# A helical minibinder against a Dyadobacter DUF2958 protein

A tyrosine sits in a surface loop of this target, a DUF2958 family protein from Dyadobacter, right beside a phenylalanine. Around that aromatic pair lie strands and helices dotted with acidic side chains. An 88-residue minibinder was modelled against this site and mutated one position at a time, and each variant was compared with the parent, meaning the best design up to that point. All structures and binding changes described here are predictions rather than measurements.

Target sequence: MSRLLTPAEQALLEENGMRTDQGNEIDPPPVVKLFAVNGVATWLLTELSPFYPGMAFGLADLNDGKPELDNVFMPELETVQFDDDGGFIVEKDEDFKPEYPLSVFTEAAIMCGKITEDPEQLALAQRRLESRAP

Starting binder: MDPESKEIVRRMAALRDRRRAWRERNREAPAEAPLEELYAIRDAKRAIVREHAEKVKELFAARREATGPLGGGGLEEFFEALEREAAR

Folding the sequences together gives this model.
């Protein structure tokens, strides 16, 4: 049972991962947004692997100017750590309501050097992706 | 490090280099960067993990036990760290 994911979120992430593993090209919106409580990292996830438990996929921003699509291990994100600053390391943004697919968030993040939810930057990213579509 | 782990590290390093080359080719026009290459790299990383699932689980568990939680880095960062340690 995941600390960060509801059963509904886990099911959708698994469905997306299954479709991708079967060779379907999908571009879903992020299912969840996770962030480090100390503010240094953000993840927008769309998939869970059907063959490696806990392996998720999405857009990761580790505050290094190089946001990247990569696989991440949910157990690493779900590990509760109590340090001397007294907190969980990763939480879910319960107010996250994406209006764009992951590709648009990724384009915007590459343009900006970080994950952004700025509507102007997301709309620009969408237009640039549409201008390059065949 | 055992031969299987060395092979995984070599393959993951090649994908990291492929991703870095992609970013470098698109550095001056990042908004025009073709995302298909990133998805191809994702699929290749997943294939490596599928082929070597038990060893990858072993490597991840061992590093987490030795160093504690690894943070939110992905497969690329994890295997890059293993590559650096193997080079010592």
């Amino acid at each position: 049972m995941s600390r960060l994911l509801t059963p509904a979120e886990q099911a959708l992430l698994e469905e997306n991962g299954m479709r991708t593993d079967q060779g379907n090209e999908i571009d879903p919106p992020p299912v969840v947004k996770l962030f480090a409580v100390n503010g240094v990292a953000t993840w927008l996830l769309t998939e869970l692997s059907p063959f490696y438990p806990g392996m998720a996929f999405g857009l990761a921003d580790l505050n290094d100017g190089k946001p990247e699509l990569d696989n991440v291990f949910m157990p690493e994100l779900e590990t509760v750590q109590f340090d001397d600053d007294g907190g969980f390391i990763v939480e879910k943004d319960e107010d996250f309501k994406p209006e764009y697919p992951l590709s648009v968030f990724t384009e915007a993040a590459i343009m900006c050097g970080k994950i952004t939810e700025d509507p102007e930057q997301l709309a620009l990213a969408q237009r640039r992706l549409e201008s390059r579509a065949p | 490090m055992d031969p299987e782990s060395k092979e995984i590290v070599r393959r993951m390093a090649a994908l990291r280099d492929r991703r870095r080359a992609w970013r470098e080719r698109n550095r001056e026009a990042p908004a025009e960067a073709p995302l298909e290459e990133l998805y191809a790299i994702r699929d290749a990383k997943r294939a490596i993990v599928r082929e070597h699932a038990e060893k990858v689980k072993e490597l991840f568990a061992a590093r987490r036990e030795a160093t504690g939680p690894l943070g939110g880095g992905g497969l690329e960062e994890f295997f890059e760290a293993l590559e650096r340690e193997a080079a010592r």

The tyrosine is the target's Y52, and its neighbour is F51. The binder's helix 2 ran across them, with helix 1, helix 3 and the connecting loops reaching the surrounding surface.

## Helices 1 and 2 and the loop beyond

The short version for A53P was likely worse binding. The binder's A53, in helix 2, had no steady contact with the target, and the variant gave no reliable model of the complex. Proline lacks the amide hydrogen that a helix needs, so it probably distorted the segment facing the target.

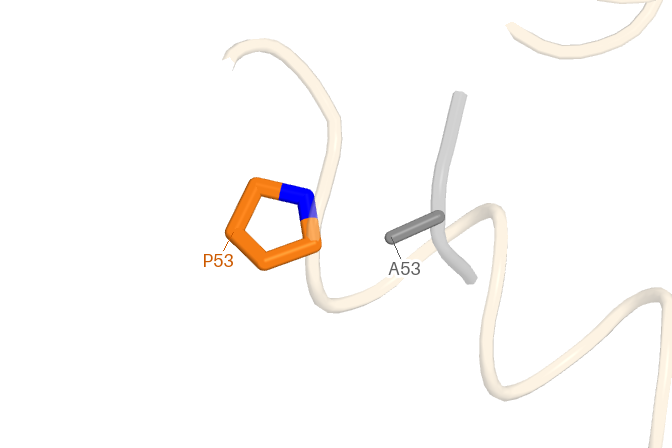
A53P, with no target residue near enough to draw; close-ups show the old side chain in gray, the new one in orange and target residues in blue. Throughout, dashed lines are the polar contacts of just the one model drawn; the text follows the consensus of the predictions, so the two can differ.

The P69Y variant was compared with the parent, and its predicted binding was judged worse. P69, in the loop after helix 2, had rested against the target's T79 and Q81. With tyrosine there, the binder could not be placed with confidence. Proline restricts the backbone, and a large ring may have been no substitute for that stiffness.

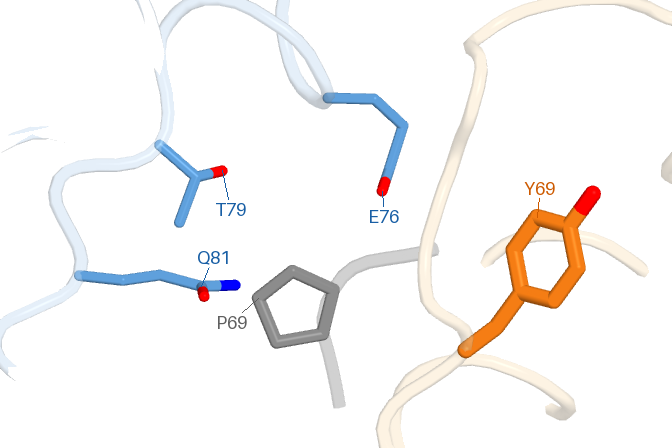
P69Y, overlaid on the parent's pose, with target residues E76, T79 and Q81.

Relative to the parent, R42M made the modelled interaction weaker. R42, in helix 2, had formed a salt bridge with the target's E47 and lain against F57. Methionine is long and greasy enough to cover an aromatic ring but has no charge to offer a glutamate. The variant's pose was uncertain, so the missing charge is only a likely explanation.

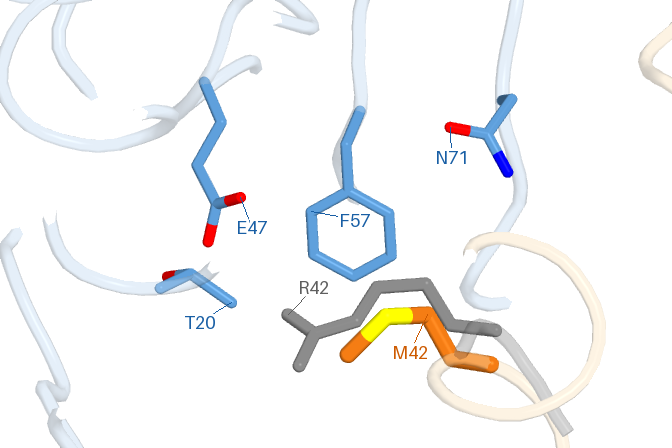
R42M with target residues T20, E47, F57 and N71.

R19M seemed unfavorable to predicted binding. R19, in helix 1, had both leaned on the target's E68 and paired with its charge. No dependable pose emerged for the methionine variant, which suggests that this acidic spot also needed more than a side chain of similar shape.

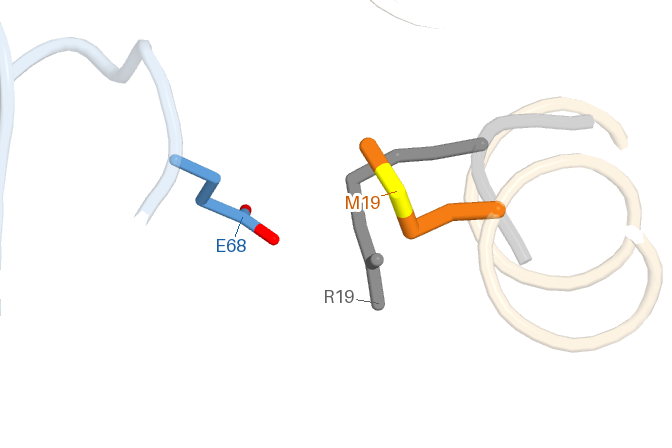
R19M with target residue E68.

With F60L in place, the binder was expected to hold the target less well. F60, in helix 2, only grazed the target's F73, yet the leucine variant had no trustworthy pose. So light a contact hardly explains the result, though the ring may also have supported the binder's own fold. The starting design remained the parent.

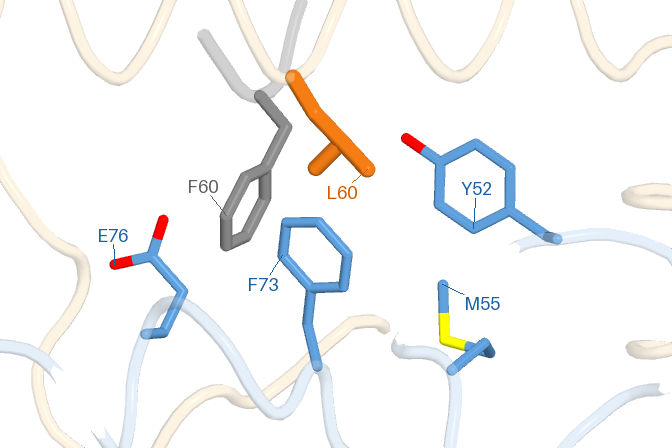
F60L with target residues Y52, M55, F73 and E76.

## The connecting loops

For A33G, the prediction was much better binding. A33, in the loop between helices 1 and 2, had made a backbone hydrogen bond to the target's R132. Glycine only brushed that arginine, and the binder's A31 lost its packing against the target's M111 and R128. These losses do not explain a gain. Perhaps glycine's backbone freedom let the neighbouring helices settle more comfortably. A33G was carried forward into the new parent.

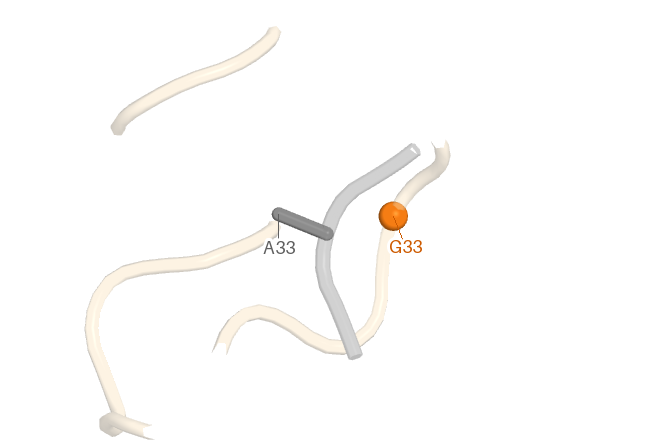
A33G, with no target residue near enough to draw.

The P69Q variant was set against this parent, and its computed binding came out worse. The proline had lain against the target's T79, whereas glutamine made only glancing contact with the target's E76 and Q81. Next door, the binder's L70 lost its backbone hydrogen bond to that E76, although R42 and R46 gained hydrogen bonds to the target's N71. Together with P69Y, this suggests that proline held the loop in a useful shape.

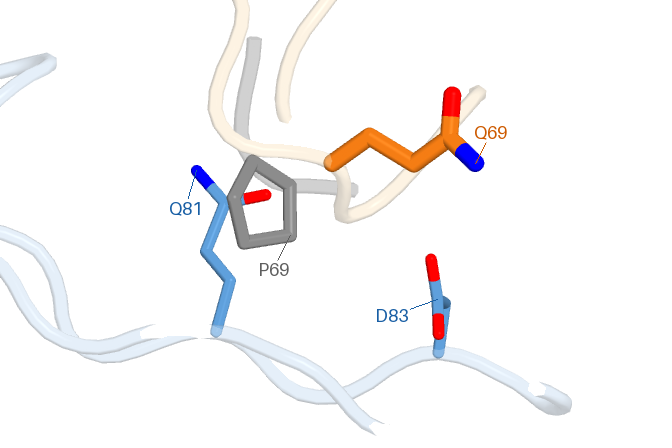
P69Q, with the parent overlaid on the variant's pose, beside target residues Q81 and D83.

## Side chains of helices 2 and 3

Compared with the parent, R50E weakened the predicted interaction. R50, in helix 2, had made a salt bridge with the target's D21 while resting on F51. Glutamate kept the contact with the ring but put a negative charge next to D21. Trading attraction for repulsion was the probable cost, and new contacts from the binder's G73 and L75 did not make up for it.

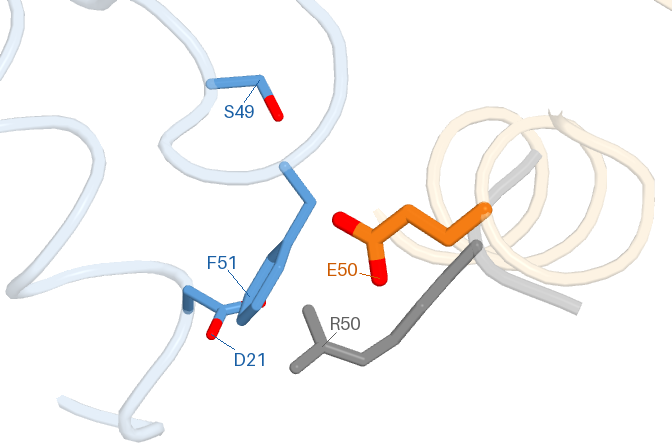
R50E with target residues D21, S49 and F51.

D43Y appeared highly unfavorable to binding in the model. The binder's D43, in helix 2, had just reached the target's T20, and the tyrosine variant could not be positioned reliably. The ring may have been too large for this edge of the site, but the contacts do not settle the matter.

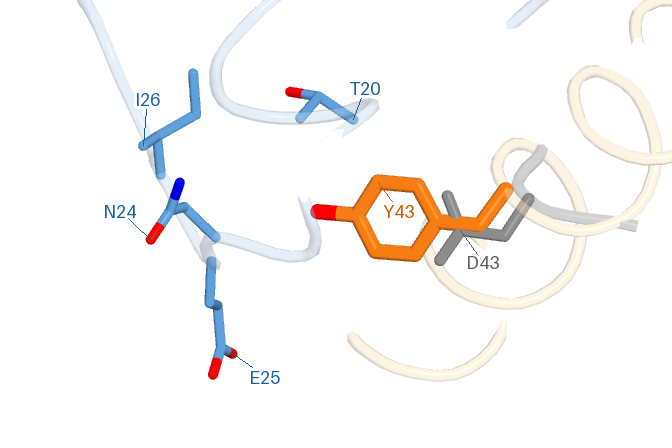
D43Y with target residues T20, N24, E25 and I26.

With E77F, the binder was predicted to bind much less well. E77, in helix 3, had skimmed the target's L62. A phenylalanine might look like a better partner for leucine, but it found no steady target contact. Contacts shifted elsewhere, including the loss of those from the binder's L70 and G71 to the target's E76. The mutation may have unsettled the preceding loop while gaining no packing of its own.

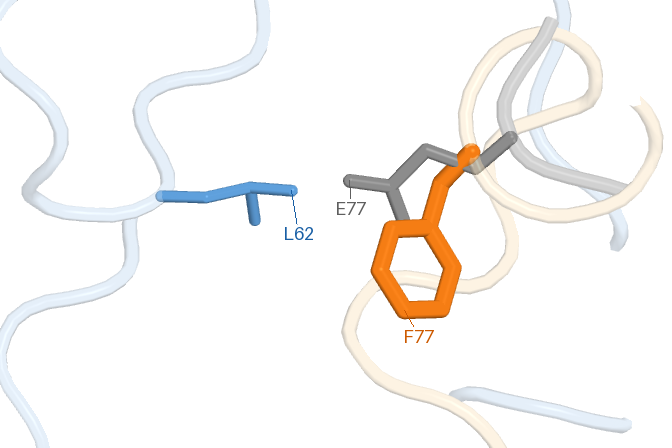
E77F with target residue L62.

In short, F60E meant likely much worse binding. In this parent, the binder's F60 sat against the target's F73, and the glutamate variant yielded no convincing pose. A carboxylate is a poor match for a hydrophobic patch, particularly with the target's E76 nearby. Since leucine had also fallen short, the position seemed to favor the large aromatic ring itself.

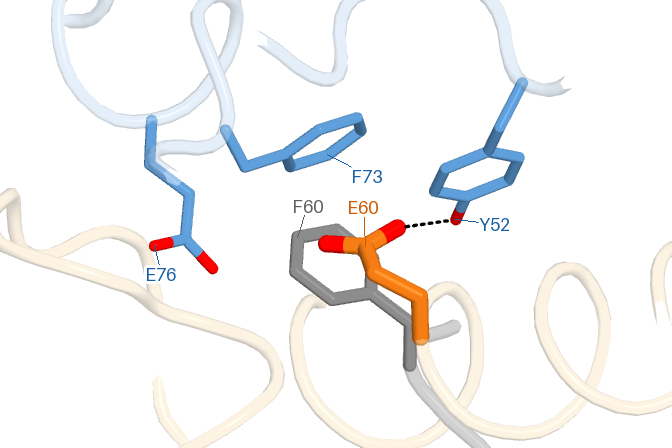
F60E with target residues Y52, F73 and E76.

## Glycine and proline in the loops

When the G72S variant was weighed against the parent, its modelled binding was judged worse. G72, in the loop before helix 3, had made a backbone hydrogen bond to the target's W43. Serine packed against the target's L62 instead, and the binder's G71 lost its hydrogen bond to the target's E76. Even a small side chain may have pushed this loop out of its preferred shape.

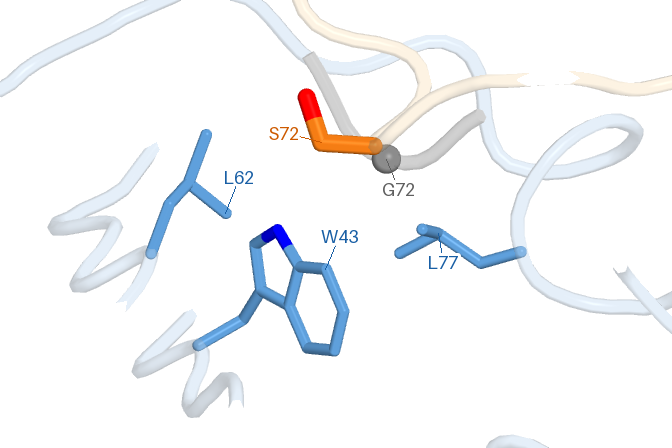
G72S with target residues W43, L62 and L77.

Relative to the parent, P30K made the computed interaction much weaker. P30, in the loop after helix 1, had lightly touched the target's E107 and R128. Lysine made no lasting contact with either, and the distant hydrogen bond from the binder's G71 to the target's E76 disappeared. The contacts say little about why the drop was so large, though the loop may have depended on proline's rigidity.

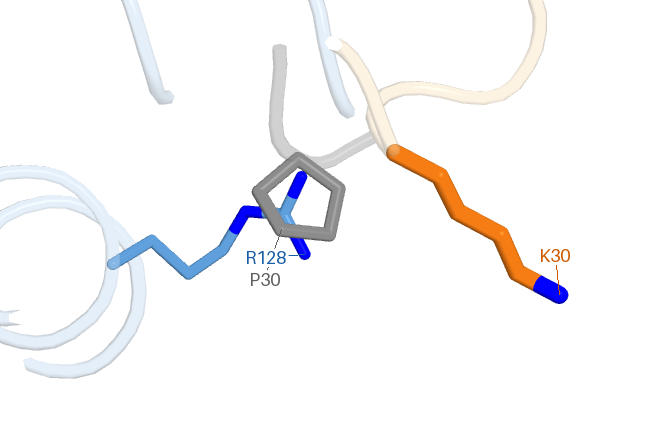
P30K, with the parent overlaid on the variant's pose, beside target residue R128.

## Around the target's F51 and Y52

V49Y looked strongly unfavorable to predicted binding. V49, in helix 2, had nestled among the target's F51, Y52 and M55. The tyrosine variant had no well-defined pose. A long, rigid ring with a polar tip was probably more than this hydrophobic hollow could take.

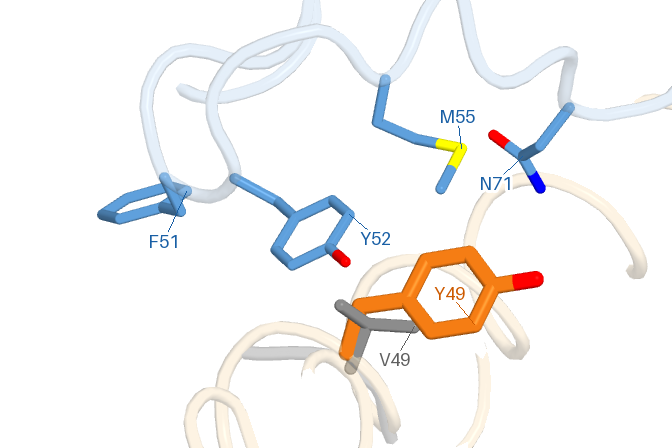
V49Y with target residues F51, Y52, M55 and N71.

With R46K in place, the binder was expected to bind more weakly. R46, also in helix 2, had paired with the target's E47 and packed against F51. Lysine preserved the salt bridge but lost the ring contact. Charge alone was apparently not enough, perhaps because arginine's flat guanidinium group can lie against an aromatic face in a way that lysine's amine cannot.

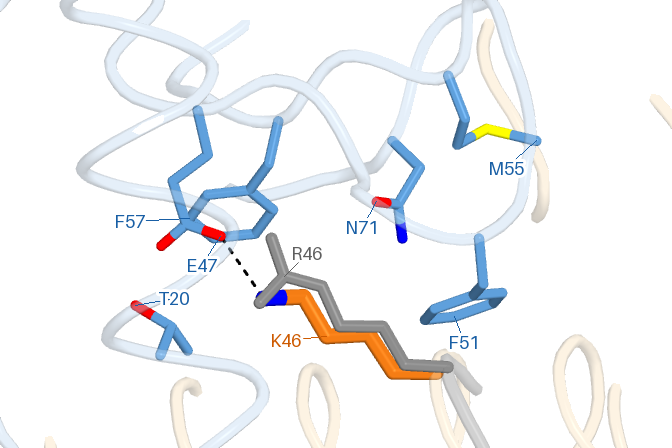
R46K with target residues T20, E47, F51, M55, F57 and N71.

The short version for V49L was likely better binding. Valine had touched the target's F51, Y52 and M55, while leucine packed on just the aromatic pair. The binder's L38 and Y39 also lost contacts with the target's L69 and F57, respectively, so the gain did not come from broader contact. Leucine suits a helix better than valine and may have fitted the rings more snugly, without tyrosine's bulk. V49L joined A33G in the parent.

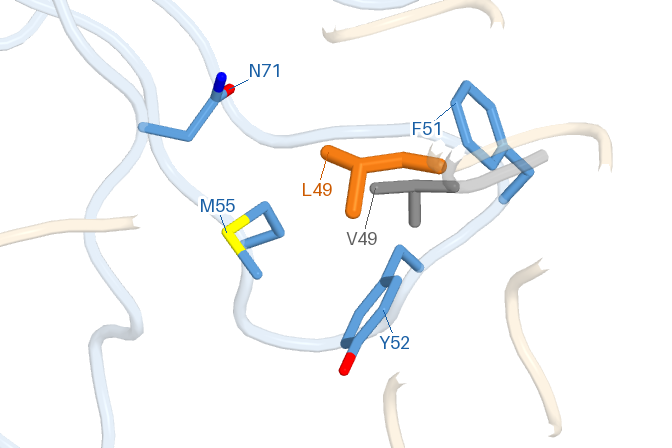
V49L with target residues F51, Y52, M55 and N71.

The V56I variant was compared with that parent, and its predicted binding was judged better. Both valine and isoleucine, at this helix 2 position, rested on the target's Y52. With isoleucine, the binder's K57 gained a backbone hydrogen bond to Y52, and P69 gained packing against the target's T79 and Q81. The extra carbon may have improved the fit to the tyrosine and helped seat the nearby loop. V56I was kept as well.

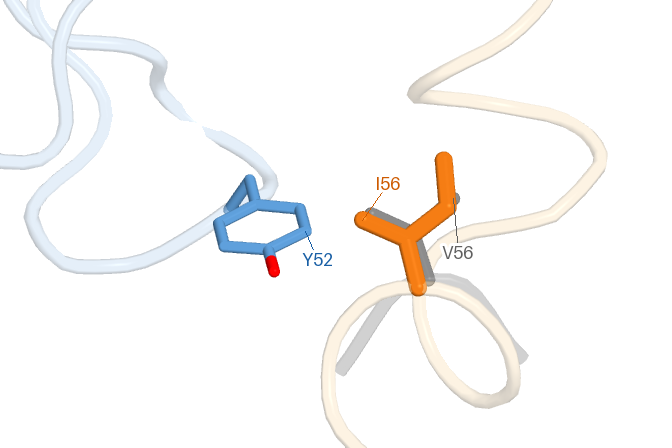
V56I with target residue Y52.

## Helix 1 and the target's P67 loop

Against the updated parent, R23I made the modelled interaction weaker. The binder's R23 had donated a hydrogen bond to the backbone of the target's P67. Isoleucine cannot do that with its side chain, and it made only faint contact with the target's P67 and I110. The salt bridge from R42 to the target's E47 and the hydrogen bond from G72 to the target's W43 also went, suggesting that R23 had helped hold the wider interface in position.

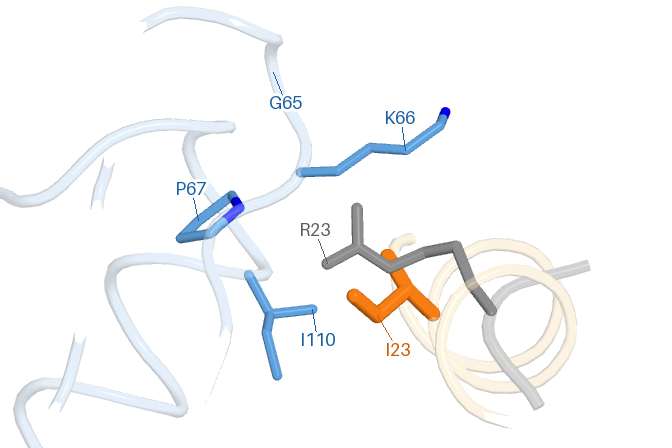
R23I with target residues G65, K66, P67 and I110.

## The interface as a whole

The best design carried A33G, V49L and V56I. It had a confidently modelled interface and was predicted to bind far better than the starting binder.

Final binder: MDPESKEIVRRMAALRDRRRAWRERNREAPAEGPLEELYAIRDAKRAILREHAEKIKELFAARREATGPLGGGGLEEFFEALEREAAR

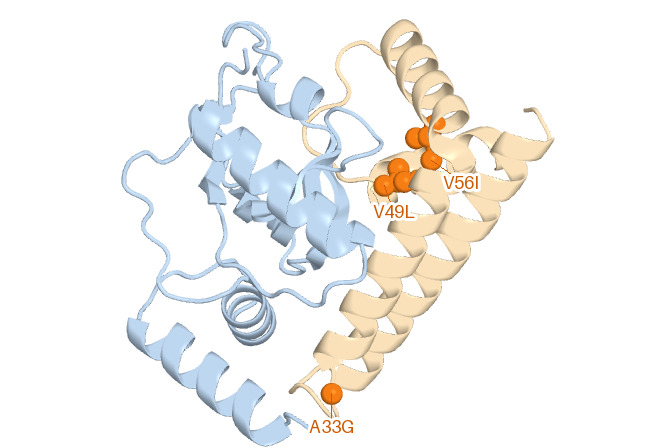
The final complex, with the target in pale blue, the binder in pale orange and the side chains that differ from the start as orange spheres.

The predictions favor a hydrophobic face on helix 2 against the target's F51, Y52, M55 and F73. On the binder, that means leucine at 49, isoleucine at 56, phenylalanine at 60 and an intact helix through A53. Modest increases in aliphatic size helped at 49 and 56, whereas new aromatic rings at 43, 49, 69 and 77 all hurt.

Around that face, the models favor arginines. The binder's R19, R42 and R50 pair with the target's E68, E47 and D21, respectively, and R23 reaches the backbone of P67. R46 packs against the target's T20 and F51 in the final model, and even lysine was a poorer choice there. The binder's K45 and R64 also form salt bridges, with the target's D70 and E76, but neither was tested.

In the binder's loops, the predictions favor proline at 30 and 69 and glycine at 33 and 72, probably for the backbone shapes they allow. They argue against putting proline within helix 2, replacing the tested arginines with neutral side chains, or placing an acid opposite the target's D21 or F73.